User: The target is Gar1, a protein of the H/ACA RNA-protein complex, from a Candidatus Bathyarchaeota archaeon. The sequence may cover just one domain.

Target: MLGVILKVKGAIKIGKIVLKTLTNHLVAEAYEIPRIYELVYNKNGEEIGMVIDILGNVNTPFLTIKPSDRYKYKVNKLVGEDIFAIRFKGKPKQYNRSP

Starting antibody Fv: VH: EVQLVQSGPELKKPGASVKVSCKASGYTLTDHMMNWVRQAPGQGLEWMGWIHAGGNVPTYADDFKGRFVFSLDTSVSTAYLQISSLKAEDTAVYYCERSLGSDNWGQGTLVTVSS VL: DIQVTQSPSSLSASVGDRVTITCITSTDSGEDINWYQQKPGKVPKLLISGASDLEPGVPSRFSGSGSGTDFTLTISSLQPEDVATYYCLQLENFRATFGQGTKVEIK

The two are predicted to dock like this:
Amino acid sequence: MLGVILKVKGAIKIGKIVLKTLTNHLVAEAYEIPRIYELVYNKNGEEIGMVIDILGNVNTPFLTIKPSDRYKYKVNKLVGEDIFAIRFKGKPKQYNRSP
Amino acid sequence: EVQLVQSGPELKKPGASVKVSCKASGYTLTDHMMNWVRQAPGQGLEWMGWIHAGGNVPTYADDFKGRFVFSLDTSVSTAYLQISSLKAEDTAVYYCERSLGSDNWGQGTLVTVSS
Amino acid sequence: DIQVTQSPSSLSASVGDRVTITCITSTDSGEDINWYQQKPGKVPKLLISGASDLEPGVPSRFSGSGSGTDFTLTISSLQPEDVATYYCLQLENFRATFGQGTKVEIK
């Protein structure tokens, strides 16, 4: 499974969704740090949301994700799913912020 | 609202080239994948691949590696499909579609390849 | 090497009939199947995402079911405006594969 994912240039696994919030957002453990407002995709390449915040520290970063309109009433289906970004080359920055 | 407006129909001879345009409005072109889908007359839909500015290297379905080239001009919010060395079997309607599995399609561009 | 096979390739039914279209995938798709409707001369329209999630504005006579490799689109009571070709679409690993389509006509 993972080896097939690496065939798509520019698409990289950036995290895994671990929970949903009471405000209908998703929290993901981050493996790679995206940009604020970067779109995120599921393993199939469907758009599932947008990064709206990056939390935690360099060793344990987390992402807050606003779900797409297609998923806003079914966000629980996304918990446990790997998430992907299509990335420009560049060095992501780490920072704390609240929504 | 999201709109994808494609260029008009093309009549070409075998061996020629064609460039189909797909102008995007109502969103930022560089944020989303742009898919291309082919439909030959009386035939089913065929996914051709996608392009995204972030990757800047298109992904092609196996049957479309070679003569088919996707590109973007972000200054005019437009995606392009170029087909070189046209063959009769390239006669089809070509659709652009924003993102995989979406409901945002261009109106289609008929390309007819006839001697 | 993903293959998506629809059946039947065409059918003819009366208004009010129950219509069933099947989609079989060569790989386990989970619930990652979409269904599209294409009326003659029109662009495809998304009816169902995620095997069973009806898109907004789609009549409730349309339903989808299945998981894994076997999927079904059902029209519970066929209407004249449902004359169209129906396609299933498998999404996997940033790639898409359409079934060959099922043409539905009124007899």
């Amino acid at each position: 499974m993972l080896g097939v994912i690496l065939k798509v240039k520019g698409a990289i696994k950036i995290g895994k969704i671990v929970l949903k919030t009471l405000t209908n957002h998703l929290v993901a453990e981050a493996y790679e740090i995206p940009r604020i407002y970067e779109l995120v995709y599921n393993k199939n390449g469907e758009e599932i949301g947008m990064v709206i915040d990056i939390l935690g520290n360099v060793n344990t970063p987390f992402l807050t994700i606003k779900p797409s309109d297609r998923y806003k009433y079914k966000v629980n289906k996304l918990v446990g799913e790997d998430i992907f970004a299509i990335r420009f080359k560049g060095k992501p920055k780490q920072y704390n912020r609240s929504p | 609202e999201v709109q994808l407006v494609q260029s008009g129909p093309e009549l070409k001879k075998p061996g020629a080239s064609v460039k189909v345009s797909c102008k995007a409005s109502g969103y930022t072109l560089t944020d989303h994948m742009m898919n291309w889908v082919r439909q030959a007359p009386g035939q089913g839909l065929e996914w051709m691949g996608w392009i995204h500015a972030g990757g800047n290297v298109p992904t092609y379905a196996d049957d479309f590696k070679g003569r088919f080239v996707f590109s973007l001009d972000t200054s005019v919010s437009t995606a392009y499909l170029q087909i070189s060395s046209l063959k009769a079997e390239d006669t089809a309607v070509y659709y652009c579609e924003r993102s995989l599995g979406s409901d945002n399609w261009g109106q289609g561009t008929l390309v007819t390849v006839s001697s | 090497d993903i293959q998506v096979t629809q059946s039947p390739s065409s059918l003819s039914a009366s208004v009010g009939d129950r219509v069933t279209i099947t989609c079989i995938t060569s790989t386990d798709s989970g619930e990652d199947i979409n269904w599209y409707q294409q009326k003659p001369g029109k662009v495809p329209k998304l009816l169902i995402s995620g095997a069973s999630d009806l898109e907004p504005g789609v009549p409730s006579r349309f339903s989808g079911s299945g998981s894994g490799t076997d999927f079904t689109l059902t029209i519970s009571s066929l209407q004249p405006e449902d004359v169209a070709t129906y396609y299933c679409l498998q999404l996997e690993n940033f790639r898409a594969t359409f079934g060959q389509g099922t043409k539905v006509e009124i007899k």

What is the site like?

Advisor: It combines strand residues such as Y41, F84 and I86, a polar loop from N42 to E47, and the basic R70, K74 and K77. Antibody residues carry H: or L: and are numbered sequentially along each chain; target residues have no prefix. All structures and outcomes here are computed predictions, so real binding may differ.

User: Would the change L:L91G be predicted to help or hurt?

Advisor: Hurt, badly. In the parent, the best design so far, this CDR-L3 leucine rests against N44 and E46. With glycine no reliable pose emerges, perhaps because the target loop loses its support.

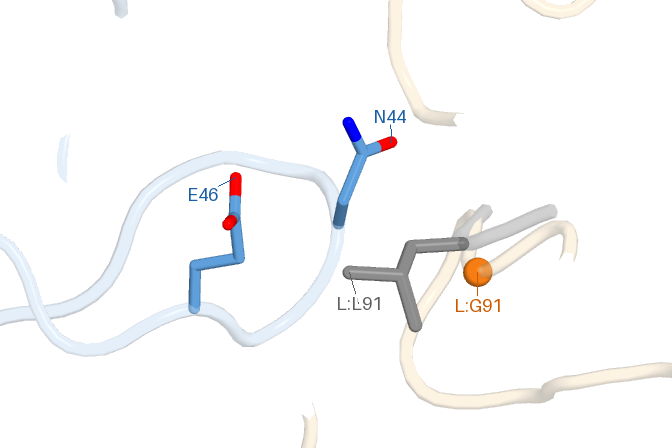
L:L91G beside N44 and E46, with the old side chain in gray, the new residue in orange and target residues in blue. Here and below, any dashes link polar atoms that lie close in one sampled model; a bond that most other predictions lack is treated as absent in the text.

User: I need a binder at least as good as the parent. Is H:W50V expected to clear that bar?

Advisor: No, it falls far short. The CDR-H2 tryptophan only grazes V8, K9 and I86, yet valine leaves the pose uncertain. Such light contacts don't explain the loss; the ring may brace neighboring loops.

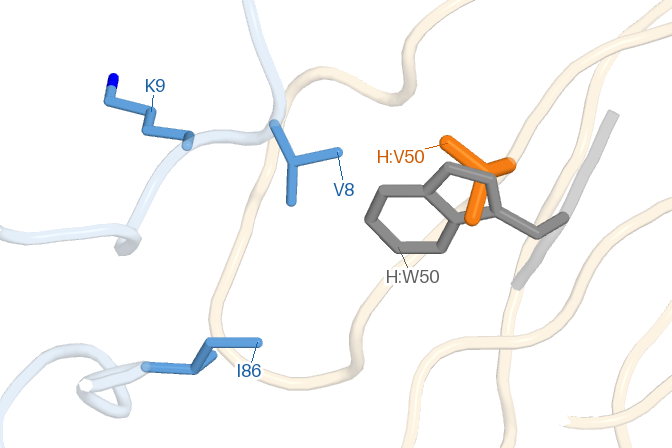
H:W50V near V8, K9 and I86.

User: Is H:M33I with H:G54S a predicted upgrade or downgrade?

Advisor: An upgrade, and the new parent. Isoleucine keeps methionine's contact with Y41. In CDR-H2, where glycine skimmed the target, serine sits against I86 and makes a backbone hydrogen bond with F88. H:D31 also reaches L39. The fit looks closer, though neither change can be credited alone.

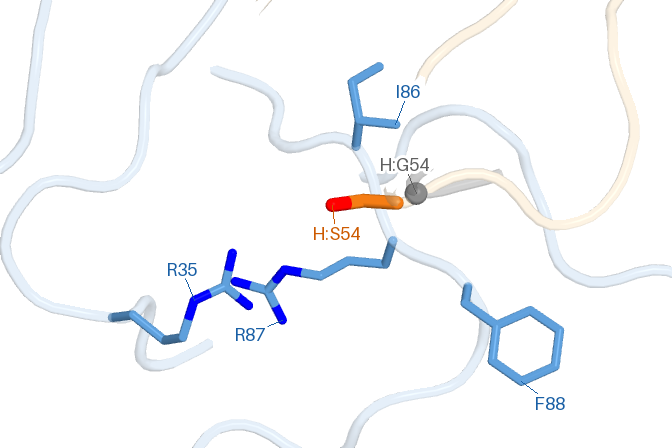
H:G54S with I86, R87 and F88.

User: What's the computed verdict on H:L100K with L:E55D?

Advisor: Unfavorable: much weaker binding, with no dependable pose. The parent's leucine lies against G45, and its glutamate forms a salt bridge with R70. Lysine may suit that close contact poorly, or the shorter aspartate may miss R70.

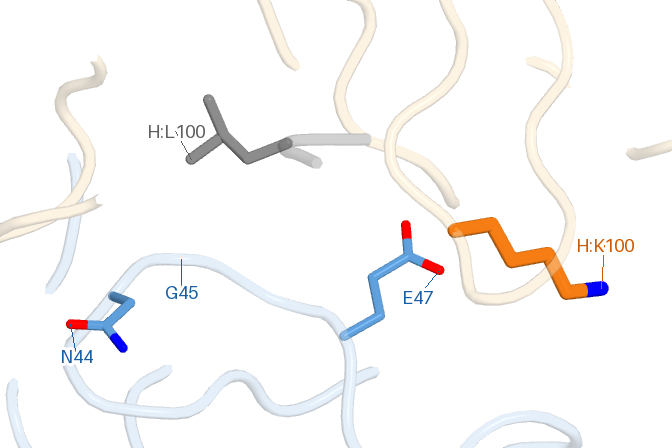
H:L100K near N44, G45 and E47.

User: Would L:L91A help or hurt in the prediction?

Advisor: Hurt. Alanine keeps N44 but loses E46. The backbone hydrogen bond of L:F94 moves from N44 to K43, and H:L100 leaves G45, although H:R98 gains a salt bridge with E47. Taken with the glycine result, this suggests that leucine's bulk matters.

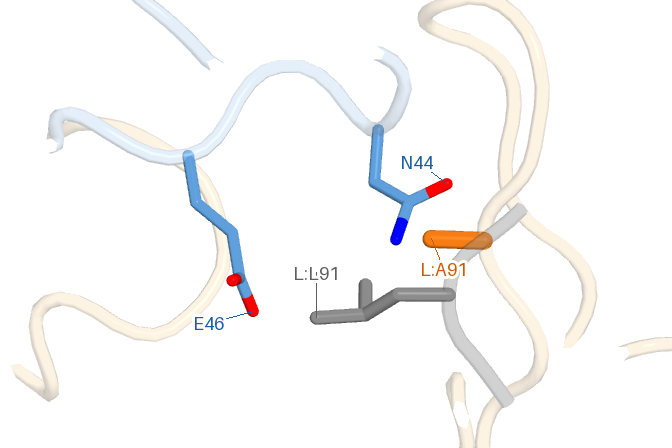
L:L91A beside N44 and E46.

User: Is H:L100A with H:D103S expected to at least match the parent?

Advisor: No, it falls short. Alanine touches E47 instead of G45, while H:103 barely reaches R70 either way. H:S99 loses its hydrogen bond to E47, and H:H32 leaves L39. CDR-H3 seems less well seated, but either change could be responsible.

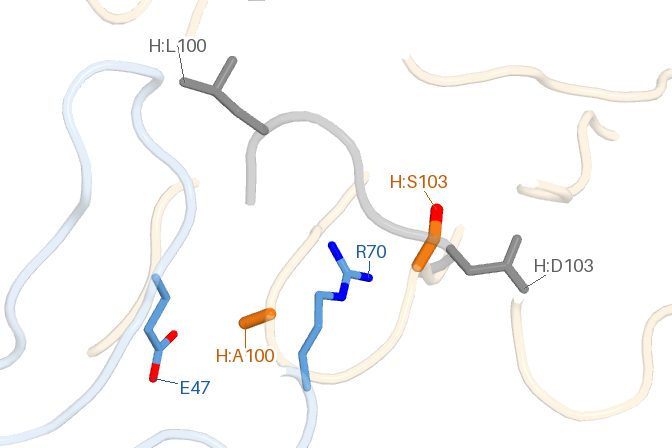
H:L100A and H:D103S with E47 and R70.

User: Is H:G101K with L:F94Y an upgrade or a downgrade, as modelled?

Advisor: A steep downgrade, without a credible pose. The glycine backbone hydrogen-bonds to R70, and lysine would bring a like charge nearby. The phenylalanine nestles among A11, Y41, G45, F84 and I86, where an added hydroxyl may not fit. This step cannot separate those explanations.

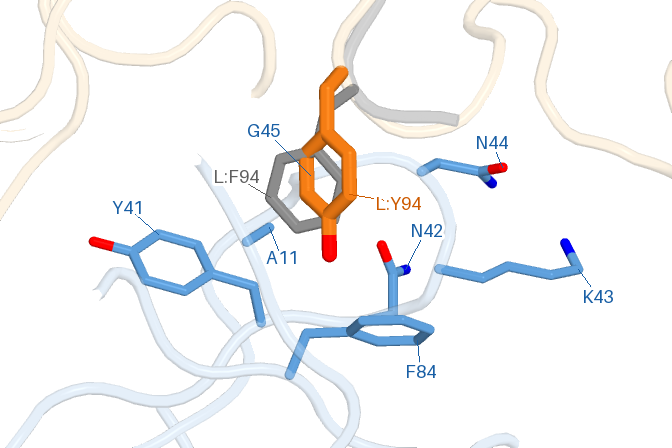
L:F94Y among A11, Y41, G45 and F84.

User: What's the predicted verdict on H:I33W with H:L100T?

Advisor: Strongly unfavorable, and no pose is trustworthy. Tryptophan may crowd Y41, where isoleucine fits, and the shorter threonine may give up leucine's contact with G45.

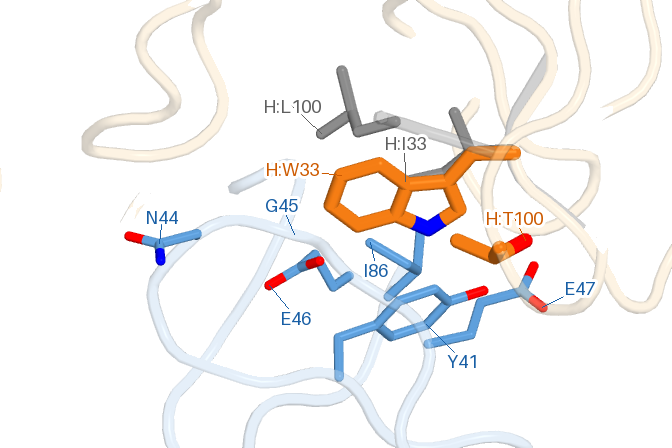
H:I33W and H:L100T near Y41, G45 and I86.

User: Would H:L100Y alone be expected to help or hurt?

Advisor: Hurt. Tyrosine loses G45 and finds no lasting partner. L:S49 gains hydrogen bonds to R70 and K74, but the backbone bond of L:F94 again slips from N44 to K43. Leucine's shape seems to matter more than sheer size.

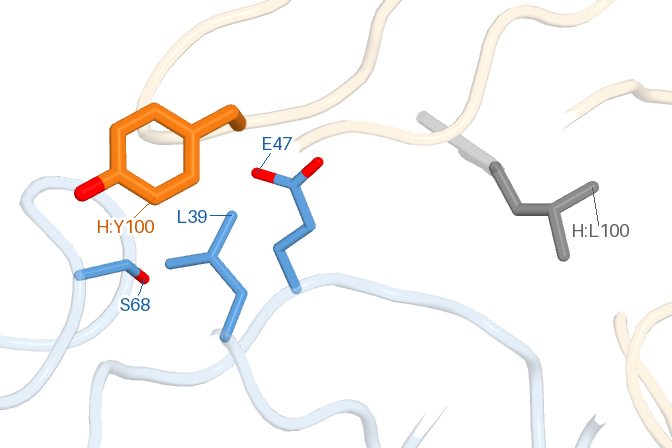
H:L100Y with L39, E47 and S68.

User: Does H:G101D clear the parent's bar in the prediction?

Advisor: No, it misses by far, with no convincing placement. Aspartate might seem a natural partner for R70, but the parent bonds to it through the backbone. This spot may need glycine's small size or flexibility, which would also fit the lysine result.

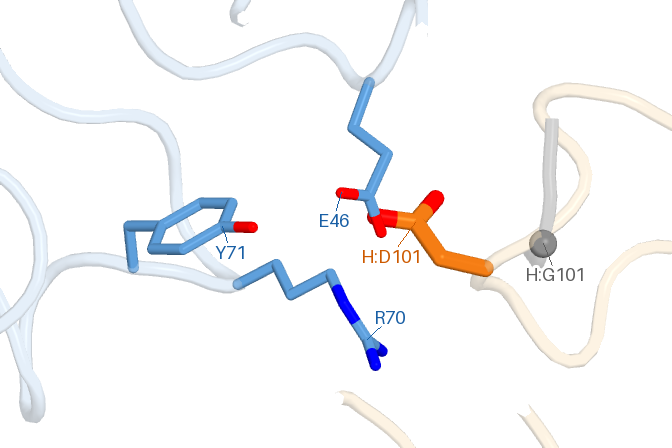
H:G101D near E46, R70 and Y71.

User: Is H:S99E a computed upgrade or downgrade?

Advisor: An upgrade, so it carries forward. Serine hydrogen-bonds to E47, whereas the longer glutamate lies against Y41 and hydrogen-bonds there. The pose shifts, H:H32 loses E47 and H:D31 loses L39. Engaging Y41 apparently outweighs those losses and the like charge of nearby E47.

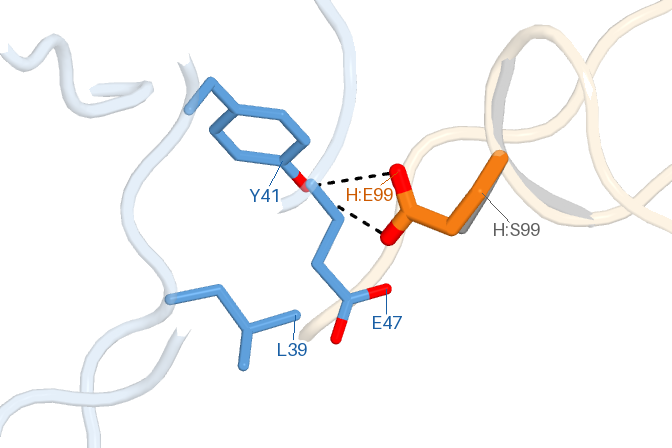
H:S99E with L39, Y41 and E47.

User: What's the modelled verdict on L:N93G?

Advisor: Unfavorable: much weaker binding. Both residues only brush K43 and N44, but the pose moves and H:E99 loses Y41, even as H:H32 regains E47. Glycine may loosen CDR-L3, with effects across the interface.

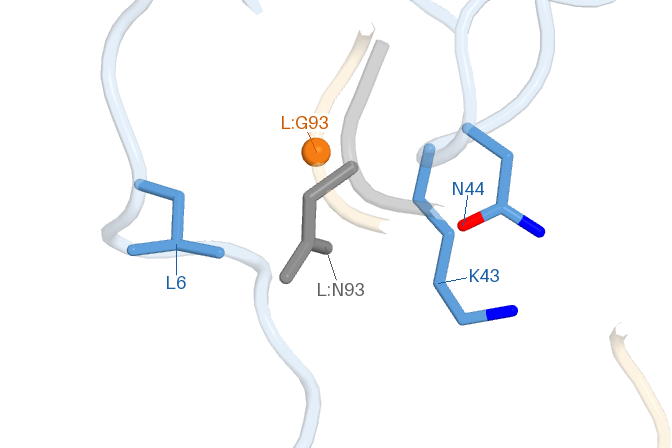
L:N93G near K43 and N44.

User: Would H:G55D with L:D53P be predicted to help or hurt?

Advisor: Hurt severely, leaving the pose unresolved. Proline removes the CDR-L2 aspartate's salt bridges with K74 and K77. The glycine hardly touches I86 and F88, but aspartate might strain its loop. Either could account for the loss.

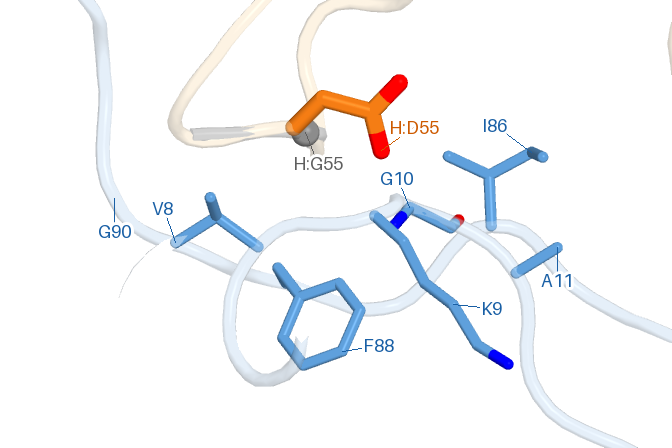
H:G55D near I86 and F88.

User: Is H:D31L expected to be at least as good as the parent?

Advisor: Yes, it surpasses the parent and replaces it. Aspartate only skims L39 and Y41; leucine does the same and also grazes Y37, as the pose shifts. These contacts explain little, though losing a charge beside hydrophobic residues may help.

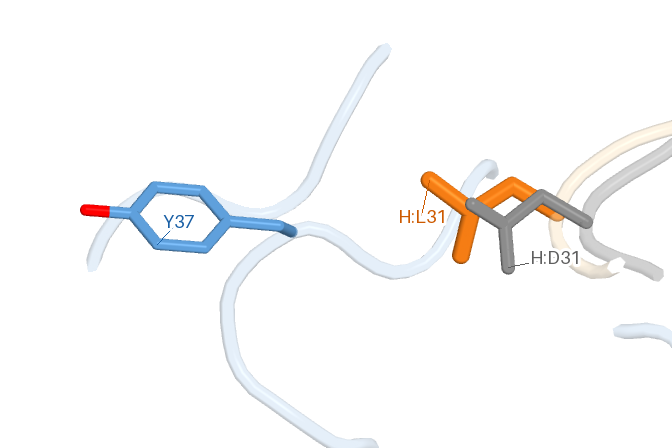
H:D31L beside Y37.

User: On this parent, is L:N93G a predicted upgrade or downgrade?

Advisor: A large downgrade again. The asparagine now makes a backbone hydrogen bond to N44, which disappears with glycine. The pose moves, H:S54 and H:N56 lose F88, and L:S49 no longer rests on R70. That also fits a loosened CDR-L3.

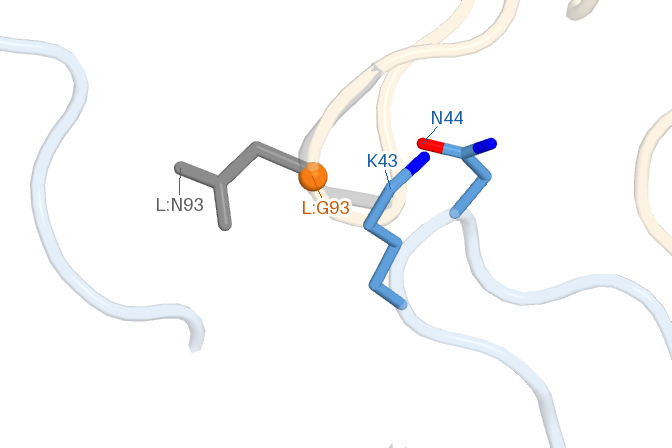
L:N93G with K43 and N44.

User: What's the computed verdict on H:N56D?

Advisor: Unfavorable: weaker binding. Asparagine lies against F88, while aspartate contacts K89 instead. H:S54 gains side contact with F88, but L:F94 loses I86. A neutral residue may suit this aromatic edge better.

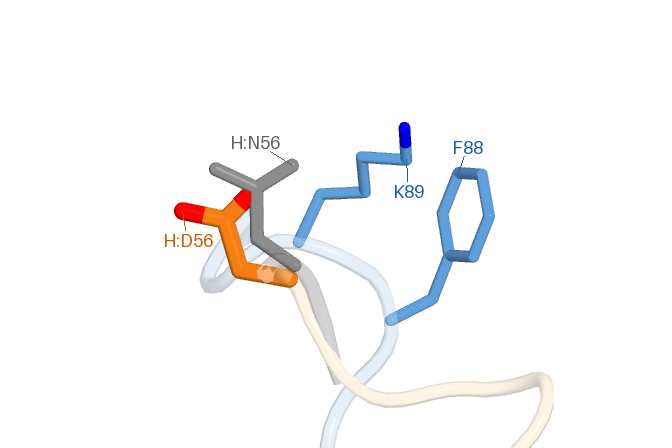
H:N56D with F88 and K89.

User: Would H:G55T with L:N93G be expected to help or hurt?

Advisor: Hurt greatly, with no reliable pose. The parent's H:G55 scarcely touches I86, while L:N93 bonds to N44. Since L:N93G is already very costly alone, this step says little about threonine.

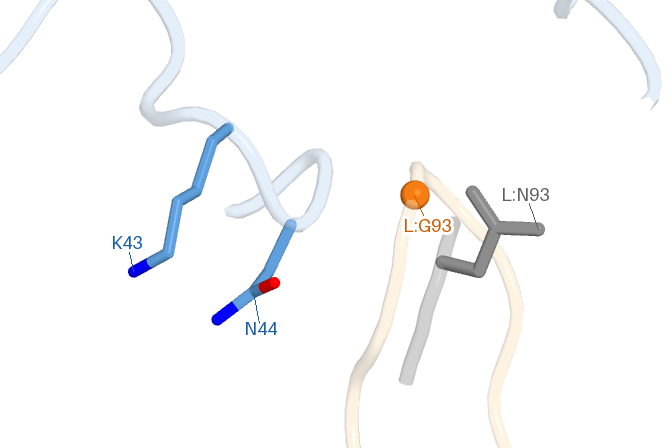
L:N93G beside K43 and N44.

User: Which design comes out best, and what does this target want?

Advisor: The best carries H:D31L, H:M33I, H:G54S and H:S99E. It is predicted to bind far better than the start, with a confidently modelled interface.

Its sequence: VH: EVQLVQSGPELKKPGASVKVSCKASGYTLTLHIMNWVRQAPGQGLEWMGWIHASGNVPTYADDFKGRFVFSLDTSVSTAYLQISSLKAEDTAVYYCERELGSDNWGQGTLVTVSS VL: DIQVTQSPSSLSASVGDRVTITCITSTDSGEDINWYQQKPGKVPKLLISGASDLEPGVPSRFSGSGSGTDFTLTISSLQPEDVATYYCLQLENFRATFGQGTKVEIK

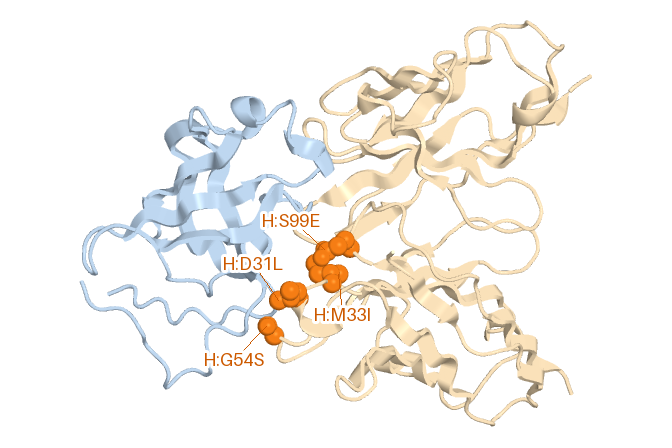
The final complex, with the target in pale blue, the binder in pale orange and the changed side chains as orange spheres.

The predictions favor covering the strands with hydrophobic and aromatic side chains: L:F94 among A11, Y41, F84 and I86, H:I33 on Y41 and I86, and H:W50 on G10 and I86. They prefer glutamate at H:99, bonding to Y41, and leucine at H:31. At F88, H:S54 supplies a backbone bond and the neutral H:N56 a contact.

Along the polar loop, they favor leucines at L:91 and H:100, against E46 and G45, with L:N93 bonding to N44. On the basic side, the best design pairs L:D53 with K74 and L:E31 with K77, and meets R70 through L:S49 and the backbone of H:G101.

They argue against shrinking L:L91 or H:W50, putting glycine at L:93 or tyrosine at H:100, and placing aspartate at H:56 or H:101, even with a basic target residue nearby.